Scientist: The target is a pentapeptide repeat-containing protein from Levilactobacillus, possibly just one domain of it.

Target sequence: MFINDNFYRAELTDVIFKNCTLVNCQLEAASLYRVQLQNCKLVGTTFDHAVFRDVVITDCDLLLDNLNEVKFTSVKIIASRLVEVNCLDSVMIKTQLTRCDLNQADFSGTGLKALDLSTCDFDELRLTANDLRGCHLNTEQAAYFAQQLLGVQLA

Starting binder, a 64-residue minibinder: MKLRPEDAIEVIEFDASTPEKRKKAKKQALEFYELLKKHYGDRVILSPAELEDGILRIYVFPND

Modelled complex:
């Protein structure tokens, strides 16, 4: 368990964390290359300005995390809780979100081109209309954004 | 007292399959080991980094 630890600009390479806890940690401007997080708790942790490359996050709790201005390249986030996450002004390349809880997350300024959100769940998800260009949604999600971003009334 | 891998409450694995990766793995493992020791104190048994089949591991076991 890591609590209130400062990993500012840390370089993490070829590491797998299993059942680990990283609460209120600072990984600002960190570099994560070929890192896996499996069944980890990362509540209230910040990754602002970090670089993620070849990262897999599975069965993790990222509640209240900050992922602002992050570059994600070849990242998979699977079966994870991203509730109240801020992911502002980030870049996503070859990145997947599968079966994640995105409720009350904010992805404003993060283009979701080619991402498929259809397996994810949310009651509220913040982003701009431009961020949705090329994103794959299910019918309920498309209706939600039509209302929230365009003011459409649903029949 | 039994210290089996499946009894660990936390595990950190480092790829140490080449000499270059092993050097990085040892540096990272030491840093994480010291932080785990700082936070857990005597509440756990920390298995020092063990090299097995090109993988360096830190196990955190309950101290009962």
């Amino acid at each position: 368990m890591f609590i209130n630890d400062n990993f500012y600009r840390a370089e993490l390479t070829d590491v797998i964390f299993k059942n680990c806890t990283l609460v209120n940690c600072q990984l600002e401007a960190a570099s994560l290359y070929r890192v896996q997080l499996q069944n980890c708790k990362l509540v209230g942790t910040t990754f602002d300005h970090a670089v993620f490359r070849d990262v897999v996050i599975t069965d993790c709790d990222l509640l209240l995390d900050n992922l602002n201005e992050v570059k994600f390249t070849s990242v998979k986030i699977i079966a994870s809780r991203l509730v109240e996450v801020n992911c502002l002004d980030s870049v996503m390349i070859k990145t997947q979100l599968t079966r994640c809880d995105l409720n009350q997350a904010d992805f404003s300024g993060t283009g979701l081109k080619a991402l498929d959100l259809s397996t994810c769940d949310f009651d509220e998800l913040r982003l701009t209309a431009n961020d949705l260009r090329g994103c794959h949604l299910n019918t309920e999600q498309a209706a939600y954004f039509a209302q929230q971003l365009l003011g459409v009334q649903l029949a | 007292m039994k210290l089996r891998p499946e009894d660990a409450i936390e595990v950190i694995e480092f790829d140490a399959s080449t000499p270059e990766k092993r050097k990085k793995a040892k540096k990272q493992a030491l840093e994480f080991y010291e932080l785990l020791k700082k936070h857990y104190g005597d509440r756990v048994i920390l298995s020092p980094a063990e090299l097995e089949d090109g993988i360096l591991r830190i196990y955190v076991f309950p101290n009962d």

Where does it sit?

Colleague: Near the target's N-terminus. The binder's first strand pairs with the backbone of target D14, I16 and K18, while its first helix covers a hydrophobic patch including target F2, F7 and F17. These structures and all the outcomes come from prediction, with no binding measured. Each step mutates the parent, the best binder so far.

Scientist: The first step is D15→E + F32→Y + L35→V. Binder D15 pairs with target D14, while F32 and L35 share target F2 and F7. What is the predicted verdict?

Colleague: Strongly detrimental, with no reliable placement of the binder. Adding a hydroxyl and shortening a neighbour may spoil the hydrophobic fit.

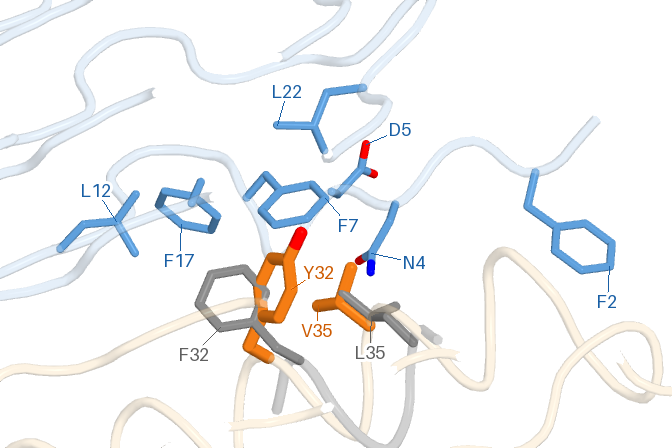
F32→Y + L35→V near target F2, F7 and F17, with old side chains gray, new ones orange and target residues blue. The close-ups each come from a single predicted structure, whose polar contacts are dashed; only those that persist from model to model count as bonds in the text.

Scientist: Take V11→D + E13→W + L36→M + H39→W. V11 and E13 contact target K18, and the helix pair touches target M1. Is complex formation predicted to be favoured or disfavoured?

Colleague: Heavily disfavoured, and the pose is uncertain. Tryptophan cannot replace E13's salt bridge to target K18, which may contribute.

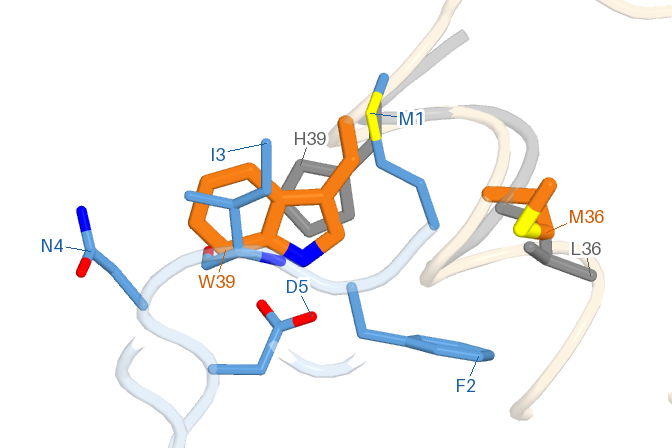
H39→W + L36→M, overlaid on the parent's pose, near target M1, F2 and D5.

Scientist: In F14→I + L36→W + K38→R + R43→K, F14 touches target V15 and L36 target M1 and F2; the others graze the target. Tighter or looser predicted binding?

Colleague: Far looser. I14 keeps its contact, but W36 reaches target F17, C20 and L22, while binder I12 and F32 lose target F2. The large indole probably disrupts the packing.

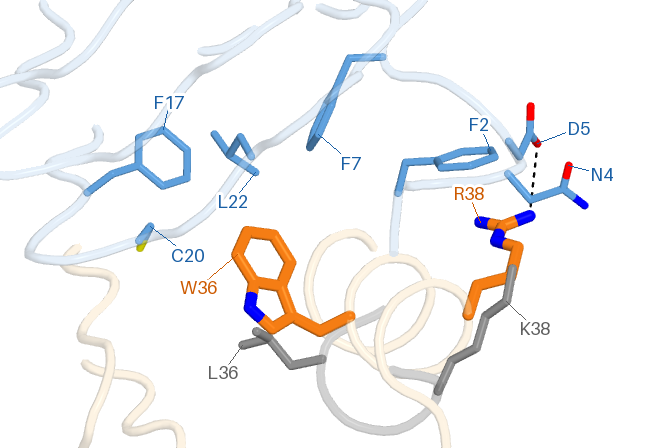
L36→W + K38→R near target F2, D5, F17 and L22.

Scientist: Next is E13→D + K21→V + F32→L + L36→P. E13 bridges to target K18, K21 brushes target D14, and F32 and L36 cover target F2. Stronger or weaker, as modelled?

Colleague: Much weaker, with no dependable pose. Proline lacks the backbone NH a helix needs, making it a plausible culprit.

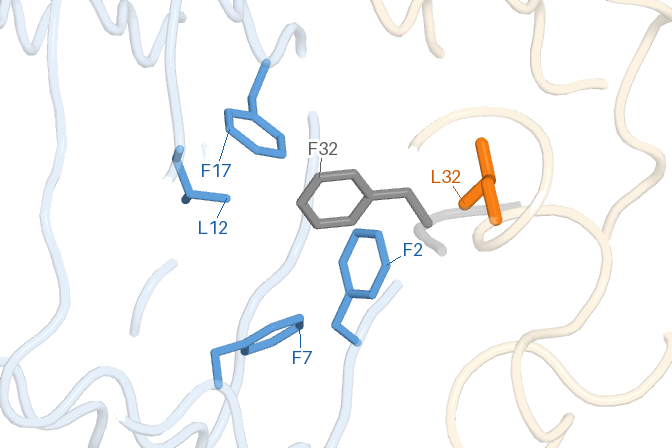
F32→L, overlaid on the parent's pose, near target F2, F7, L12 and F17.

Scientist: Can L3→F + K21→R + K24→R out-bind the parent in the prediction? Only K21 touches the target, faintly, at D14.

Colleague: Yes, and this becomes the parent. F3 and R21 make no lasting contact, but R24 lies against target T13 and forms a salt bridge with target D14. Arginine's reach may explain the gain, despite target R34 nearby, though it isn't tested alone.

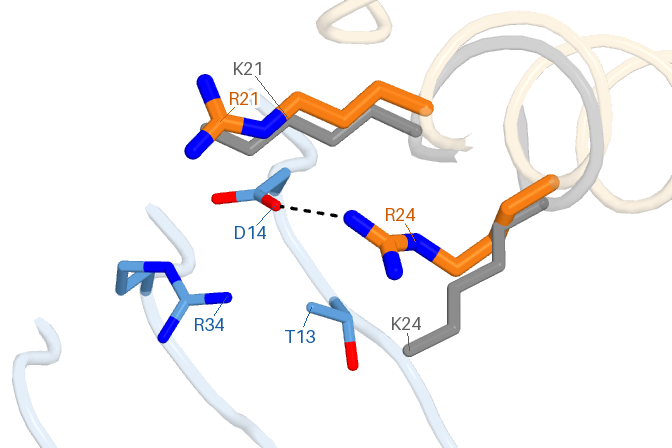
K24→R + K21→R near target T13, D14 and R34.

Scientist: E10→D + V11→W + I12→V + D15→H alters the pairing strand. E10 hydrogen-bonds to the backbone of target M1 and T21, I12 touches target F2 and F17, and V11 and D15 pair through their backbones. The computed verdict?

Colleague: Severely detrimental, leaving no trustworthy pose. The shorter D10 and V12 may fail to reach their partners.

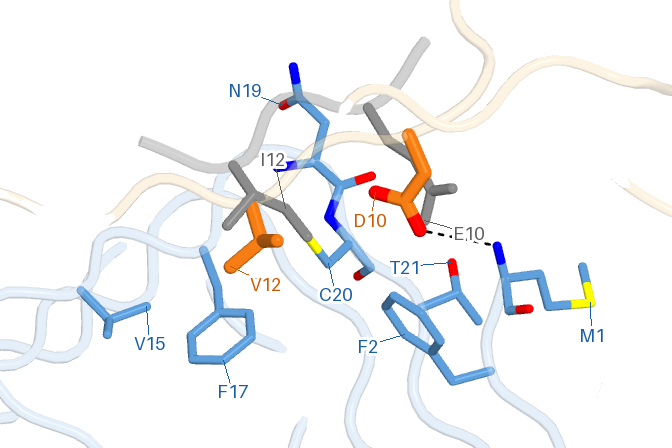
E10→D + I12→V near target M1, F2, F17 and T21.

Scientist: Does the model favour the complex with M1→G + I9→M + F14→V + F32→L? Binder M1 is free, I9 grazes target N19, F14 touches target V15, and F32 spans target F2, F7, L12 and F17.

Colleague: It strongly disfavours it. V14 still touches target V15, but L32 leaves target F2 and F7 and meets V15 too. The helix may settle differently with both rings removed.

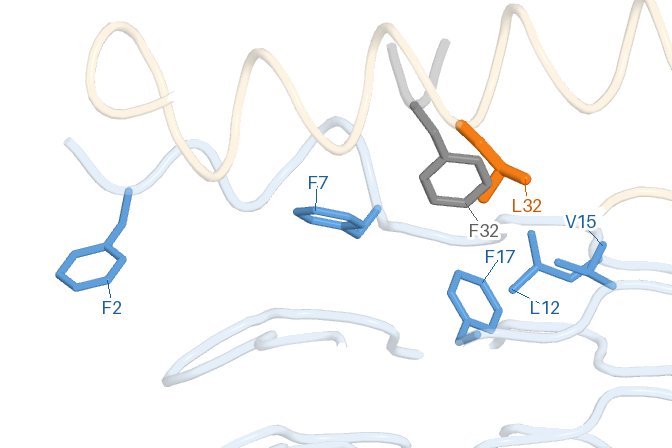
F32→L near target F2, F7, V15 and F17.

Scientist: Consider E10→R + I12→M + F32→Y + H39→F. E10 bonds to the target backbone, I12 and F32 share target F2 and F17, and H39 hydrogen-bonds to target I3 and D5. Is binding expected to tighten or loosen?

Colleague: To loosen sharply, with no clear placement. Arginine and phenylalanine side chains cannot accept hydrogen bonds as the originals can, so both polar anchors may suffer.

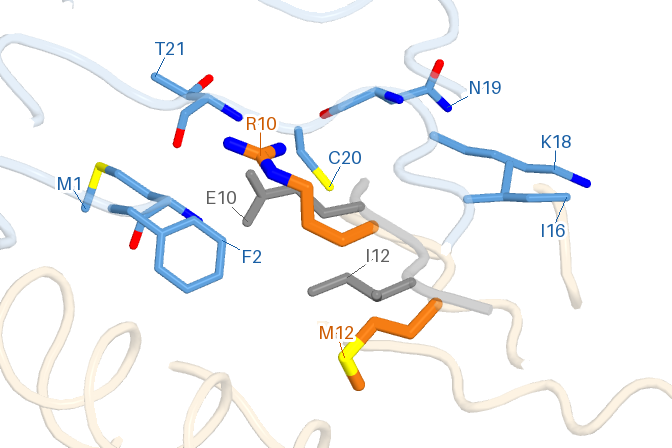
E10→R + I12→M, overlaid on the parent's pose, near target M1, F2 and T21.

Scientist: With E10→K + I12→Y + R43→Q, E10's backbone partners and I12's aromatic neighbours are involved again; R43 only skims target M1. Stronger or weaker in the model?

Colleague: Far weaker, and the pose is unresolved. Lysine reverses the charge, and tyrosine may be too bulky between target F2 and F17.

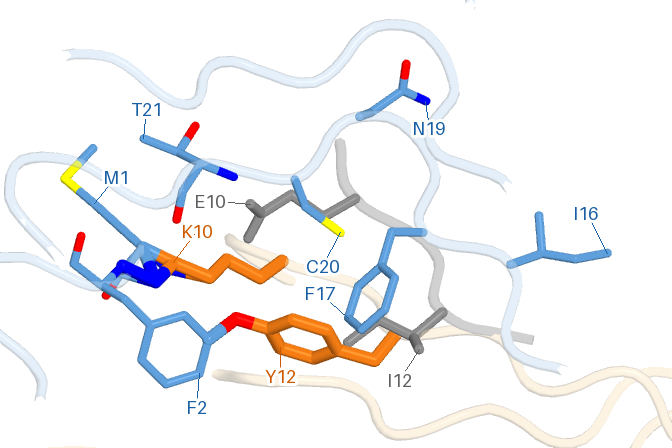
E10→K + I12→Y near target M1, F2, F17 and T21.

Scientist: Is I12→Y + E13→Q + L36→V predicted to beat the parent? I12 and L36 flank target F2, and E13 pairs with target K18's charge.

Colleague: No, it falls far short, without a credible pose. E10 is retained here, so altered packing or the missing salt bridge may suffice.

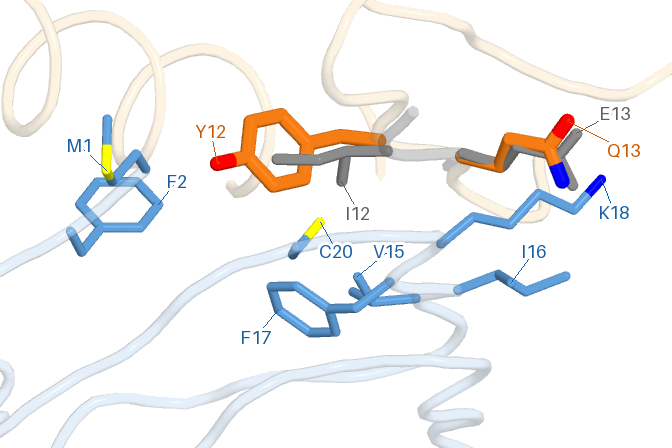
I12→Y + E13→Q near target F2, F17 and K18.

Scientist: Now I9→M + K26→E + F32→L + H39→D. I9 grazes target N19, K26 is free, F32 covers the hydrophobic patch, and H39 bonds to target I3 and D5. What verdict is predicted?

Colleague: Beneficial, so all four mutations carry forward. L32 holds target F2 and F17. D39 touches target F2 and keeps the bond to I3's backbone, despite D5's like charge. Binder Y40 gains a bond to target M1's backbone, while M9 and E26 add no contacts. Since F32→L also appears in losing variants, its effect may depend on its companions.

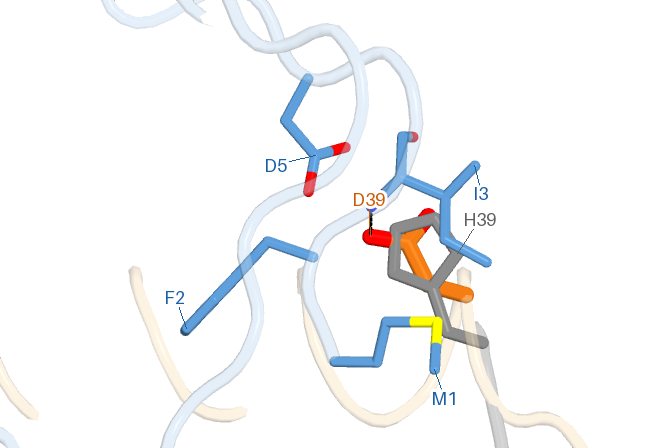
H39→D near target M1, F2, I3 and D5.

Scientist: In E10→Y + D15→Y + Q28→H, all three original residues bond to the target backbone: E10 at M1 and T21, D15 at D14, and Q28 at T13. Is the modelled complex favoured or disfavoured?

Colleague: Greatly disfavoured, with no convincing pose. Rings probably cannot reproduce the hydrogen-bond geometry of E10 and Q28.

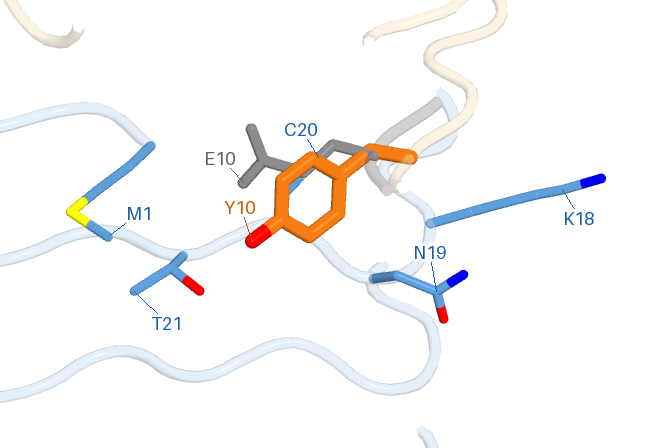
E10→Y, overlaid on the parent's pose, near target M1, C20 and T21.

Scientist: What about D15→S + R24→E + L35→Y + L36→Y? D15 and R24 meet target D14, and both leucines touch target F2. Tighter or looser, by prediction?

Colleague: Much looser. S15 preserves the strand pairing, but E24 loses the salt bridge. Both tyrosines touch target F2 while binder I12 loses it, which suggests crowding.

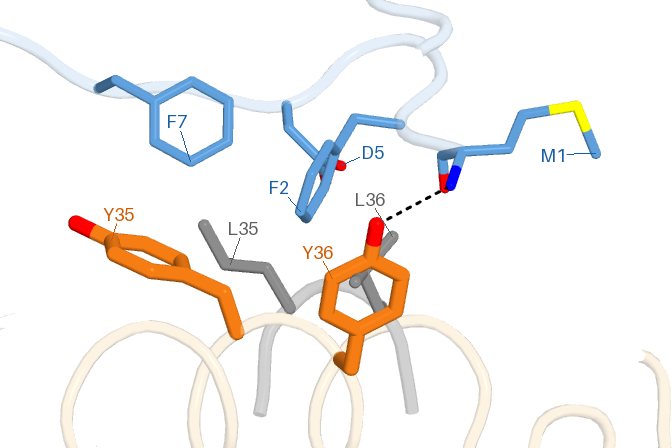
L35→Y + L36→Y near target M1, F2, D5 and F7.

Scientist: Then L32→M + Y33→R + D39→N + F61→Y. L32 touches target F2 and F17, D39 holds target F2 and I3, and the others have no steady partner. Stronger or weaker expected binding?

Colleague: Weaker. M32 keeps both contacts, but N39 leaves target F2 and I3 to hydrogen-bond with M1 and D5. Relieving the charge repulsion apparently doesn't compensate.

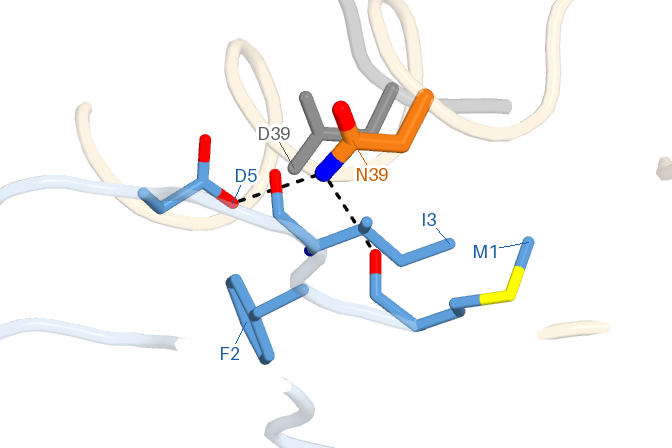
D39→N near target M1, F2, I3 and D5.

Scientist: Can R24→K + L32→M + D39→N outdo the parent computationally? It repeats two of those mutations and replaces the arginine bridging to target D14.

Colleague: No, it falls short. K24 loses contact, and N39 switches partners as before. The shared pair looks unhelpful, though its members can't be separated.

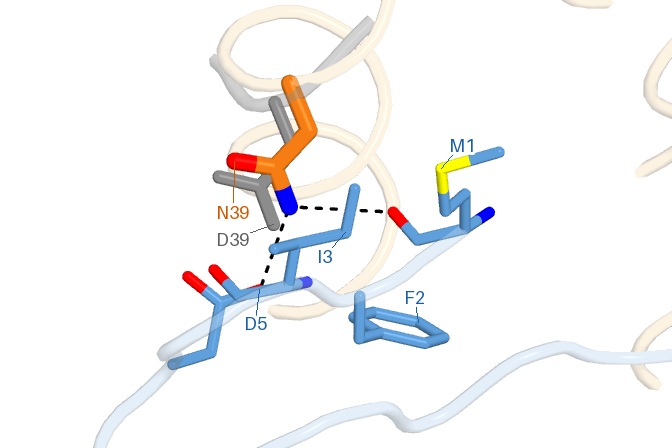
D39→N beside target M1, I3 and D5.

Scientist: For I12→M + R24→Q + L32→W, I12 and L32 share target F2 and F17, and R24 holds target D14. The model's verdict?

Colleague: Highly detrimental. W32 adds target F7 and L12, but M12 loses target C20 and Q24 has no salt bridge. Binder L35, L36 and D39 also shed contacts, perhaps because tryptophan props the helix away.

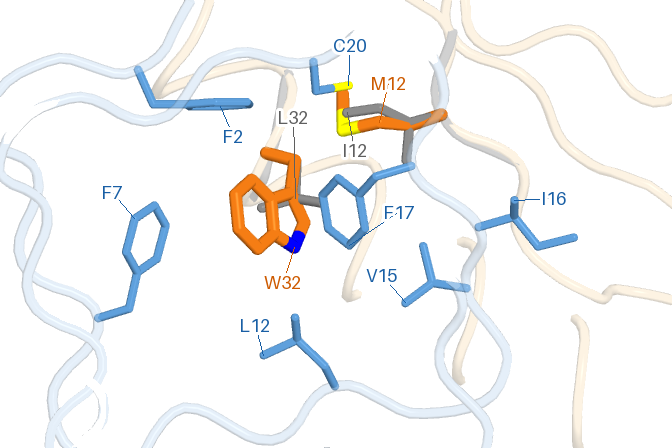
I12→M + L32→W near target F2, F7, F17 and C20.

Scientist: Take M9→K + Y33→Q + L35→R + D39→H. M9 brushes target N19, Y33 is free, L35 touches target F2, D5 and F7, and D39 bonds to target I3. Does the prediction favour the complex?

Colleague: It strongly disfavours it. R35 keeps the rings and bonds to target N6's backbone, but the restored H39 hardly makes contact. A charge beside the aromatic patch and the lost I3 bond may both cost.

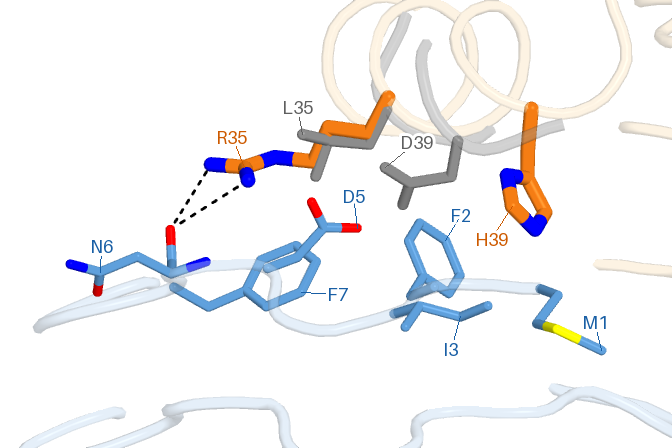
L35→R + D39→H near target F2, I3, N6 and F7.

Scientist: In E10→Q + K38→P + D39→E, E10 and D39 bond to the target backbone, and K38 now forms a salt bridge with target D5. Tighter or looser in the model?

Colleague: Looser. All those bonds disappear, though Q10 still rests on target N19 and C20, and E39 touches target M1. Proline may also distort the helix, since the nearby leucines lose contacts.

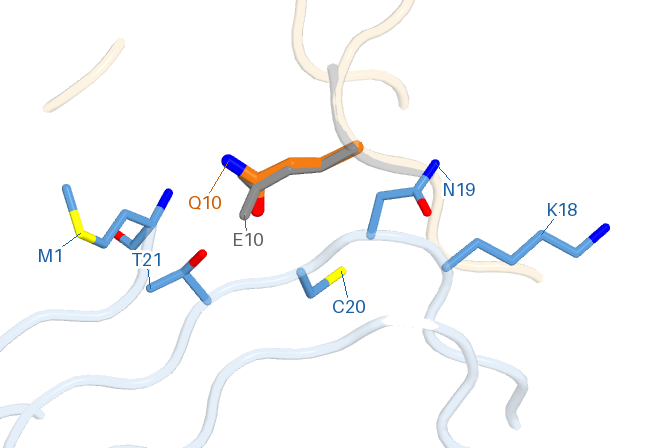
E10→Q near target M1, N19, C20 and T21.

Scientist: And E10→R + V11→I + L35→N + Y40→H? E10 and Y40 bond to target M1, V11 pairs with target K18, and L35 covers target F2 and F7. Stronger or weaker predicted binding?

Colleague: Far weaker, with no settled pose. Polar asparagine probably suits those rings poorly, and every variant replacing E10 has lost, though always alongside other mutations.

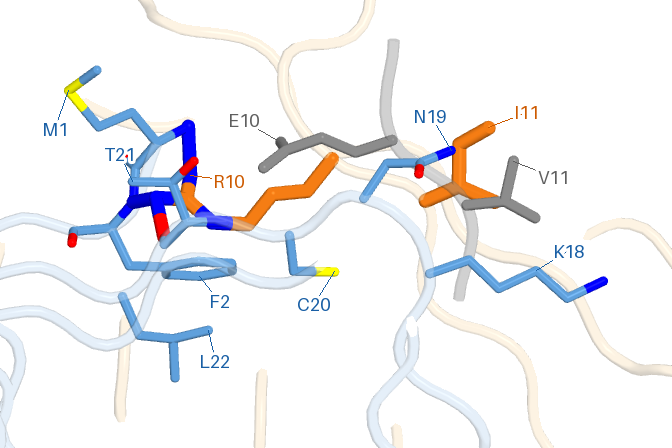
E10→R + V11→I near target M1, K18 and T21.

Scientist: Which design comes out best?

Colleague: The one combining L3→F + K21→R + K24→R with I9→M + K26→E + F32→L + H39→D. It is predicted to bind better than the start, with a confidently modelled interface.

Final sequence: MKFRPEDAMEVIEFDASTPERRKRAEKQALELYELLKKDYGDRVILSPAELEDGILRIYVFPND

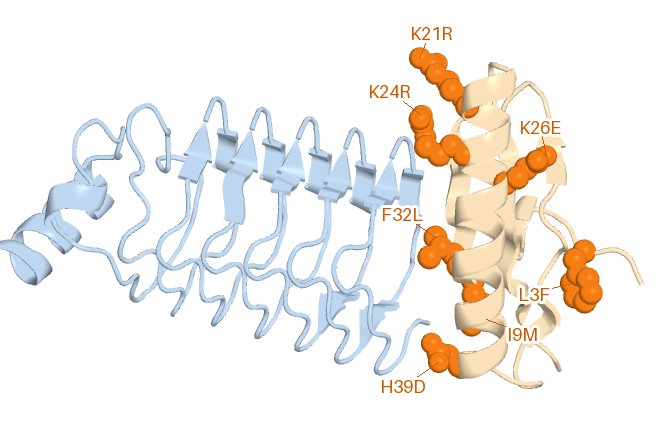
The final complex, with the target pale blue, the binder pale orange and side chains differing from the start as orange spheres.

Scientist: So what does this target want?

Colleague: The predictions favour a strand paired along target D14 to K18, with glutamate at binder position 10 for the backbone of target M1 and T21, and at 13 for target K18. Around target F2, F7 and F17, they favour medium aliphatic side chains: binder I12, L32, L35 and L36, with F14 against target V15. At the rim, they favour binder R24 and K38 opposite target D14 and D5, and Q28, D39 and Y40 bonding to the target backbone.

Because mutations come in groups, each preference is an inference. The predictions argue against a positive charge at binder position 10, helix prolines, and bulkier or polar replacements in the hydrophobic cluster, even where a larger side chain touches more of the target.